Engineer: The target is an actinomycete transposase IS30-like HTH domain-containing protein, or possibly one domain of it: MPKTIPRGAHLHGLKEAAAVVGMTPQGFIKAGTPEPDVWINDTRGWTTETLHEWQRTRPRGRRTLTDELRARILAMHEEGRSIAETAAACQVSKSTVARVRADARA

The starting binder is a nanobody, numbered sequentially: QVQLQESGGGLVQAGGSLRLSCAGSGRSLSEYPTAWFRQAPGKEREFVSSIGRRGRFTVYRDSVKGRFTIARDNAANAVYLQMNSLKPEDTAVYYCAALPRGGYFGYWGQGTQVTVSS

Backbone model:
Amino acid sequence: MPKTIPRGAHLHGLKEAAAVVGMTPQGFIKAGTPEPDVWINDTRGWTTETLHEWQRTRPRGRRTLTDELRARILAMHEEGRSIAETAAACQVSKSTVARVRADARA
Amino acid sequence: QVQLQESGGGLVQAGGSLRLSCAGSGRSLSEYPTAWFRQAPGKEREFVSSIGRRGRFTVYRDSVKGRFTIARDNAANAVYLQMNSLKPEDTAVYYCAALPRGGYFGYWGQGTQVTVSS
């Protein structure tokens, strides 16, 4: 479900959001950005609140493999993304990515 | 901006079937991997099934495997969920969602109610 955004909330695009959390845009992407508060024509937008909460609590370990995460892994596979790139973006091991891709062929 | 509209929900007896449709507008739904989620009252939203942009990769939650089939028709700008052998525990509002760049489902429909009576 889409989040309710307070009236008048400032939304940061990728470059500005990275600056809010003290990162380069590339570093922000590699860290596995927080879920955007909004999407406008596939452009991601984050509130300052979301960015600051993520900065305090951002995940640093592996995520538990859920069916939703499997769907994300397979979407990246269909786009031709490498196992290494997919593992970083989804915050799972390379072996998990490989296993999910192999299972989908079966 | 893609807009999603679900249809096909309704009341059905256990063991029955329904076909849900997700129609895209504003942009082609073929640009997005698409998924069905569901939410029963008082419960968290849960993933049901997904299909890749080209229809080659599908994912199903374990509890619906063999009963539900996701399919897409890019010419019709639509994604479908065929639900067979329905059980009371399948009762929920079903949402269609699209996956834009960045790996999060960001576009959502308004939902369609499915009610399975015993």
């Amino acid at each position: 479900m889409p989040k309710t955004i307070p009236r008048g909330a400032h939304l940061h695009g990728l470059k500005e959001a990275a600056a809010v959390v003290g990162m380069t845009p590339q570093g922000f992407i590699k860290a596995g950005t927080p879920e955007p508060d909004v999407w406008i024509n596939d452009t991601r937008g984050w509130t300052t609140e979301t960015l600051h909460e993520w900065q305090r609590t951002r995940p640093r370990g592996r995520r538990t493999l859920t069916d939703e995460l499997r769907a994300r892994i397979l979407a990246m596979h269909e786009e031709g993304r490498s196992i290494a790139e997919t593992a970083a973006a989804c915050q799972v091991s390379k072996s998990t990515v490989a296993r999910v891709r192999a299972d989908a062929r079966a | 901006q893609v807009q999603l509209q679900e249809s096909g929900g309704g009341l059905v007896q256990a063991g029955g079937s329904l076909r849900l449709s997700c129609a895209g507008s504003g942009r082609s739904l073929s640009e997005y991997p698409t998924a069905w989620f569901r939410q029963a009252p008082g419960k968290e939203r849960e993933f049901v099934s997904s299909i890749g942009r080209r229809g080659r990769f599908t994912v199903y939650r374990d509890s619906v495997k063999g009963r539900f089939t996701i399919a897409r028709d890019n010419a019709a700008n639509a994604v479908y969920l065929q639900m067979n052998s329905l059980k009371p525990e399948d009762t929920a509002v079903y949402y269609c969602a699209a996956l834009p760049r960045g790996g999060y489902f960001g576009y959502w429909g308004q939902g369609t109610q499915v009610t399975v009576s015993s």

Where does it sit?

Analyst: Its framework, CDR1 and CDR2 lie along the target's acidic helical stretch from Asp67 to Glu78, while CDR1 and CDR3 also reach target Trp39 and Asp42. All structures and outcomes here are predictions, with no measured affinities behind them.

Engineer: Binder Gly102, in CDR3, grazes target Trp39 and Arg44. What does G102L do?

Analyst: The mutant is inferior by the score. Leucine packs against target Arg44, and elsewhere the binder gains salt bridges and a hydrogen bond while losing contacts to target Trp39 and Asp42. That exchange doesn't clearly explain the decline.

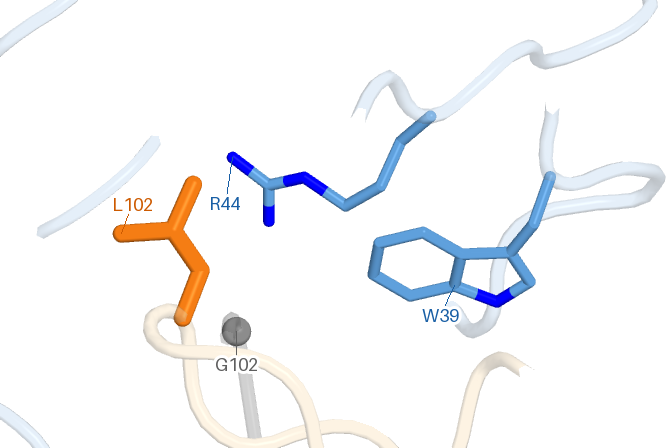
G102L near target Trp39 and Arg44, with the old side chain gray, the new one orange and target residues blue. Each close-up shows one of several predicted models, with close polar atoms joined by dashes; the discussion ignores those that don't recur across predictions.

Engineer: Take P33F, G52R and P100V. Binder Pro33 in CDR1 rests on target Ala75, Gly52 in CDR2 brushes target Glu78, and Pro100 in CDR3 lies against target Trp39 and Asp42.

Analyst: Together they are predicted to diminish binding sharply. No reliable pose emerges. Crowding is plausible, but no single substitution can be blamed.

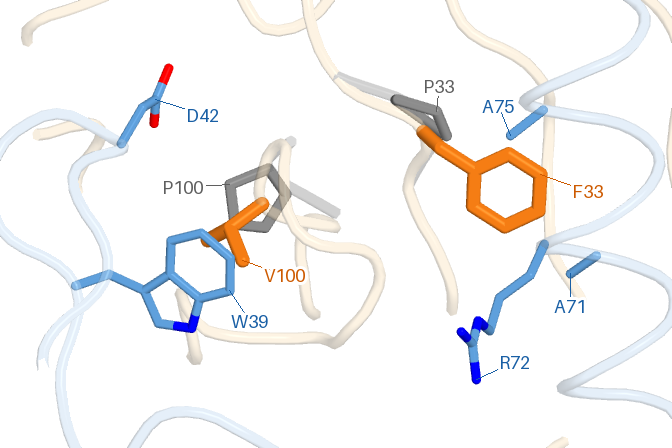
P33F and P100V laid onto the earlier pose, with target Trp39, Asp42, Ala71, Arg72 and Ala75.

Engineer: What about G52N, F57G and Y107D? Besides Gly52, this changes CDR2's Phe57, which covers target Leu74, His77, Glu78 and Ala104, and CDR3's Tyr107, which contacts target Trp39 and hydrogen-bonds to Asp42.

Analyst: This is expected to hurt badly, and the placement becomes uncertain. Losing two aromatic rings and putting an acid near target Asp42 could each contribute.

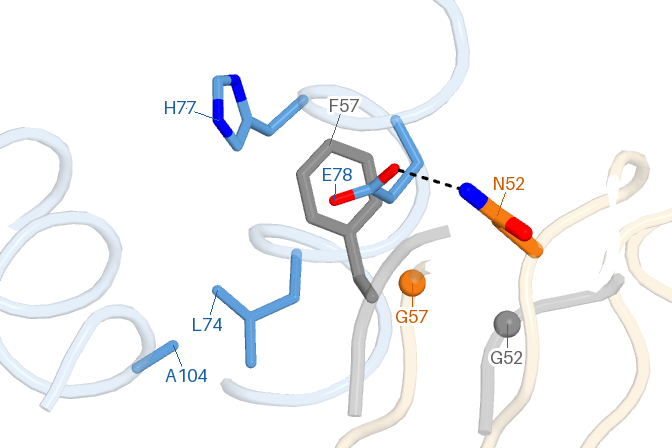
F57G and G52N with target Leu74, His77, Glu78 and Ala104.

Engineer: And P33I alone, at the contact with target Ala75?

Analyst: It is far inferior by the score, with no dependable pose. Proline's compact ring may fit against the helix, or shape CDR1, in a way isoleucine cannot.

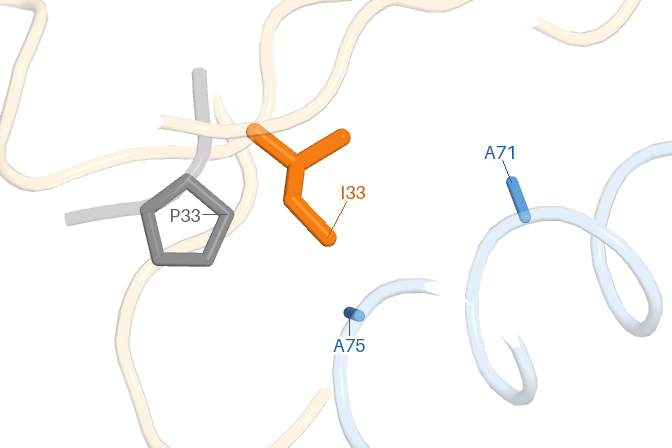
P33I beside target Ala71 and Ala75.

Engineer: CDR3's Gly103 hydrogen-bonds through its backbone to target Arg72. How does G103Q fare?

Analyst: Binding is predicted to diminish greatly, and the docking is unresolved. Glutamine has the same backbone groups, so the likely problem is space, or a loop conformation that needs glycine.

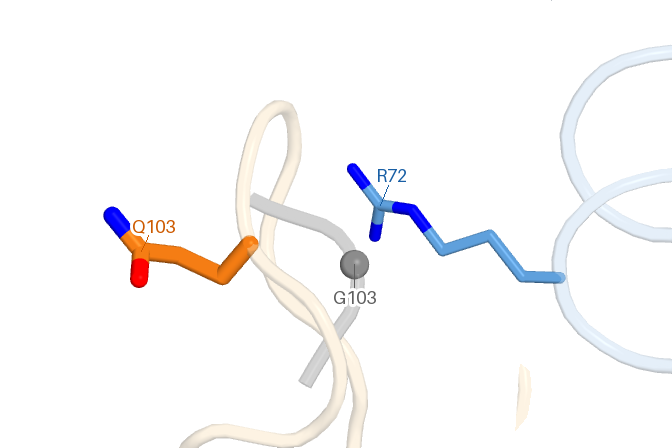
G103Q beside target Arg72.

Engineer: Consider P33Y, R101K and G106H. Pro33 meets target Ala75; in CDR3, Arg101 sits near the like-charged target Arg81, and Gly106 skims target Trp39.

Analyst: The mutant is much inferior by the score and has no trustworthy pose. Lysine keeps the positive charge, and tyrosine again adds bulk at binder position 33, but their effects can't be separated from histidine's.

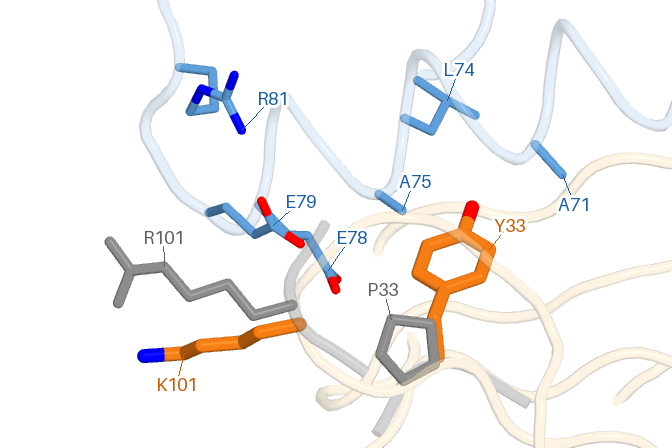
P33Y and R101K with target Ala71, Leu74, Ala75, Glu78, Glu79 and Arg81.

Engineer: CDR2's Arg54 makes a salt bridge and a backbone hydrogen bond to target Glu78. What if R54V comes with G106P, near target Trp39?

Analyst: Expect the pair to hurt severely. The binder's position is unclear. Valine cannot form the salt bridge, and proline may distort CDR3; either could be responsible.

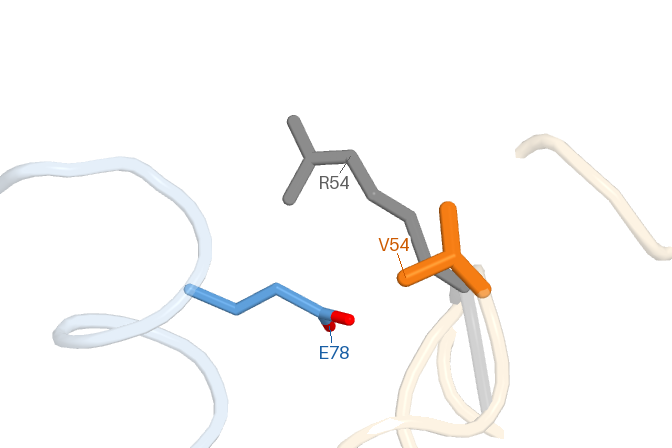
R54V laid onto the earlier pose, beside target Glu78.

Engineer: How about F57V alone, where the ring spans target Leu74, His77, Glu78 and Ala104?

Analyst: A large loss of binding is predicted, without a credible pose. Valine is hydrophobic too, but probably too short to cover that patch.

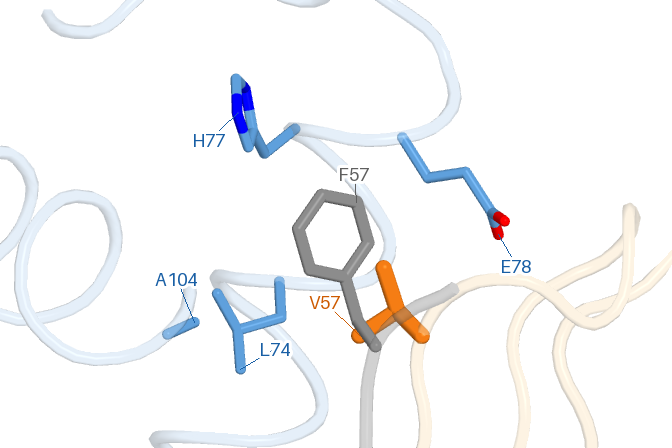
F57V facing target Leu74, His77, Glu78 and Ala104.

Engineer: Within CDR3, take G103T, F105L and Y107R. Gly103 bonds to target Arg72, Phe105 leans on target Glu68, and Tyr107 engages target Trp39 and Asp42.

Analyst: By the score, this is far inferior, and no pose is convincing. Replacing Gly103 might suffice, given G103Q, though two aromatic rings also disappear.

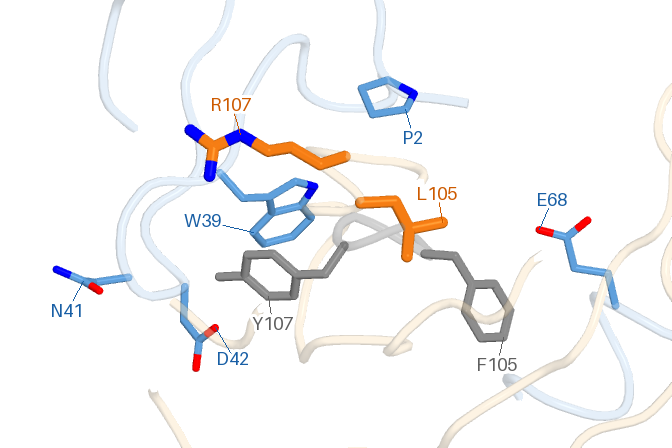
Y107R and F105L laid onto the earlier pose, with target Pro2, Trp39, Asn41, Asp42 and Glu68.

Engineer: F57R puts a positive charge where the ring touches target Glu78 and its neighbours. What happens?

Analyst: It is expected to hurt greatly, leaving the placement in doubt. A flexible, charged chain seems a poor replacement for a flat ring over target Leu74 and Ala104.

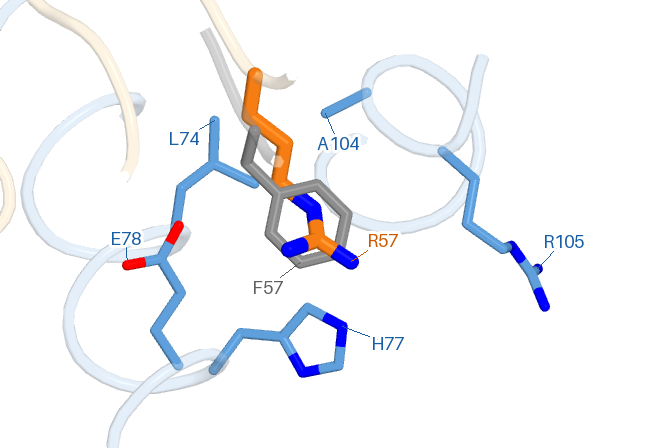
F57R with target Leu74, His77, Glu78, Ala104 and Arg105.

Engineer: CDR1's Arg27 forms a salt bridge with target Asp42. What of R27Y?

Analyst: That is predicted to diminish binding. There is no reliable pose to inspect, but neutral tyrosine presumably forfeits the charge attraction.

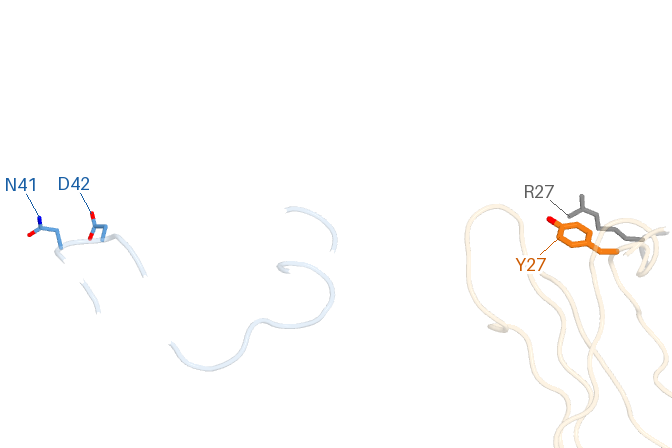
R27Y near target Asn41 and Asp42.

Engineer: Suppose F57V, on the target Leu74 patch, comes with Y104W. CDR3's Tyr104 hydrogen-bonds to the backbone of target Thr33 and lies along Pro34, Glu35 and Pro36.

Analyst: The pair is inferior to the current lead by the score, though less so than F57V alone. Tryptophan may compensate partly, but neither mutant has a dependable pose to show how.

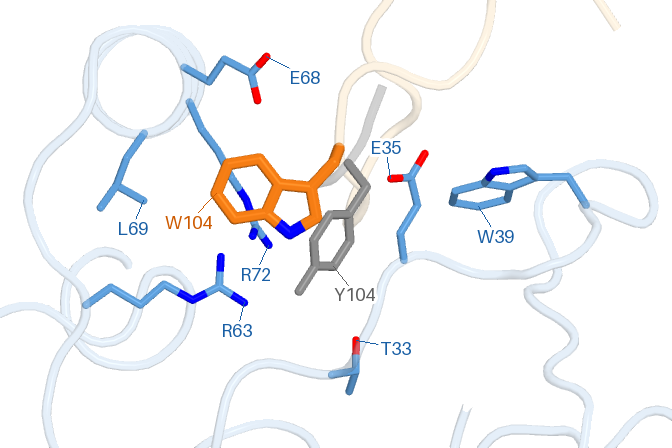
Y104W with target Thr33, Glu35, Trp39, Arg63, Glu68, Leu69 and Arg72.

Engineer: And R27A with F105I, changing the salt bridge to target Asp42 and the ring against target Glu68?

Analyst: They are expected to hurt considerably, and the docking is uncertain. Lost charge and reduced packing are both plausible causes.

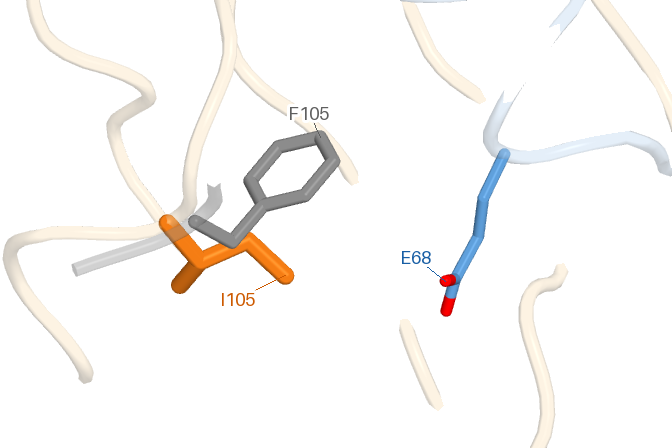
F105I beside target Glu68.

Engineer: Now F57Y, G102Y and F105W. Phe57 covers the target Leu74 patch, Gly102 grazes target Trp39 and Arg44, and Phe105 rests on target Glu68.

Analyst: The combination is predicted to boost binding, and all three carry forward into the current lead. Binder Tyr57 keeps the ring's packing, adding a hydrogen bond to target His77 and a backbone one to Glu78. Binder Trp105 both packs against and hydrogen-bonds to target Glu68, while Tyr102 only brushes target Arg81. Binder Arg53 trades its backbone bond to target Glu78 for a salt bridge with Glu79, and Gly55 picks up a backbone bond to target Glu78. Aromatics with polar groups plausibly suit this partly polar surface, although no substitution earns the credit alone.

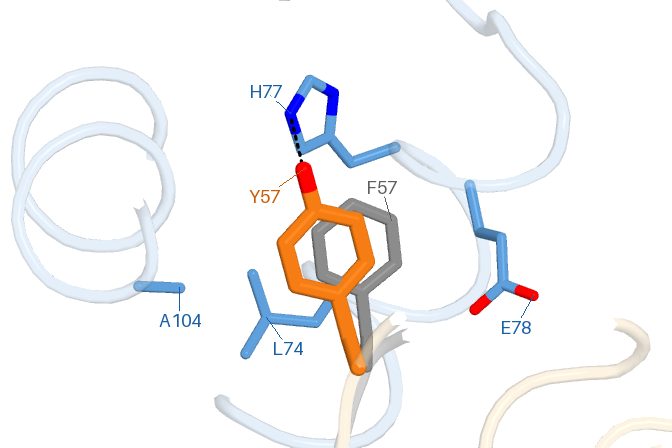
F57Y with target Leu74, His77, Glu78 and Ala104.

Engineer: In that lead's CDR2, Arg53 packs and pairs with target Glu79, while Arg56 packs on target Glu78 and bonds to it through the backbone. What do R53S and R56I do?

Analyst: This mutant is superior by the score and becomes the current lead. Binder Ser53 hydrogen-bonds to target Glu79, and Ile56 retains both Glu78 contacts, neither of which requires a charge. Binder Pro33 now reaches target Glu79, and Arg101 forms a salt bridge with target Glu85. Shorter side chains may let the loops settle better, but the two effects aren't separated.

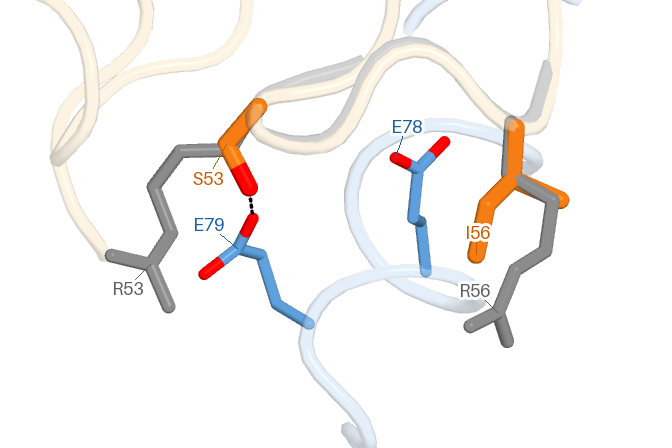
R53S and R56I beside target Glu78 and Glu79.

Engineer: Binder Pro100 now rests on target Trp39. How does P100D compare?

Analyst: It is expected to help, so it is kept. The aspartate has no persistent target contact. Binder Tyr104 gains packing on target Arg72 and a hydrogen bond to the backbone of Ala89, and Trp105 gains packing on target Glu68. Binder Gln1 loses its bonds to target Trp39 and Asn41. The benefit is probably indirect, with CDR3 rearranging once the proline is gone.

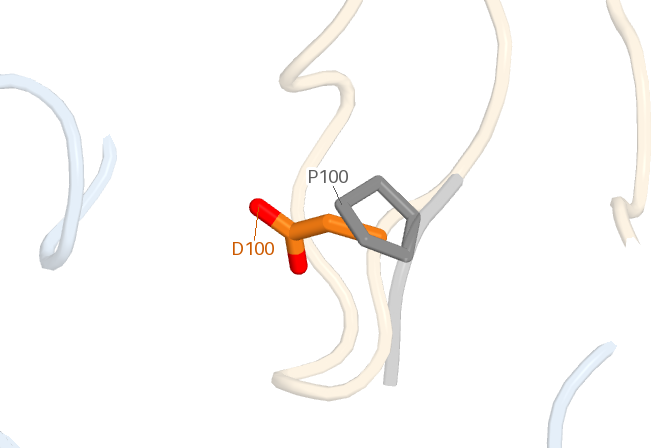
P100D, with the old binder laid onto the new pose and no target residue close enough to draw.

Engineer: Which design comes out best overall?

Analyst: The one carrying R53S, R56I, F57Y, P100D, G102Y and F105W. It is far superior to the start by the score, with a confidently predicted interface: QVQLQESGGGLVQAGGSLRLSCAGSGRSLSEYPTAWFRQAPGKEREFVSSIGSRGIYTVYRDSVKGRFTIARDNAANAVYLQMNSLKPEDTAVYYCAALDRYGYWGYWGQGTQVTVSS

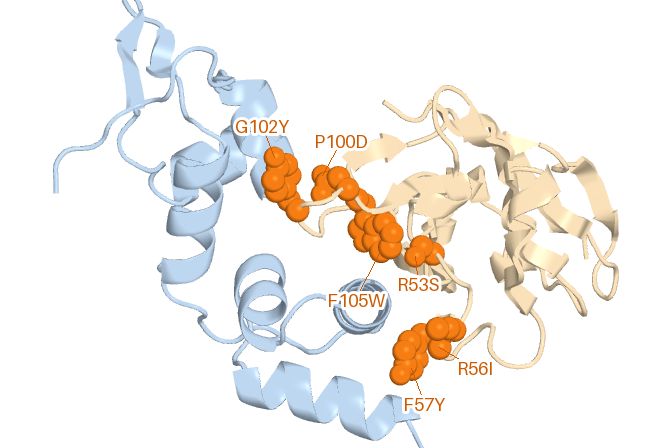
The final complex, target pale blue and binder pale orange, with side chains that differ from the start as orange spheres.

Engineer: What does this target want from a binder?

Analyst: The predictions favor covering the target helix from Asp67 to Glu79. Binder Tyr57 supplies a ring over target Leu74 and Ala104 and a hydrogen bond to His77. Trp105 packs on target Glu68 and Arg72 and donates a hydrogen bond to Glu68. The binder backbone from 54 to 57 holds target Glu78, while framework Phe37, Phe47 and Val59 cover target Asp67, Glu68 and Ala71. They also favor compact Pro33 against target Ala75, Gly103 at target Arg72, and aromatic Tyr104 reaching target Arg72 and Ala89.

They disfavor valine or arginine at binder position 57, bulk at 33, and side chains at 103. Positive charge isn't automatically useful against this acidic helix, since two CDR2 arginines can go together. Nor must every starting contact survive: the best design no longer relies on target Trp39 or Asp42.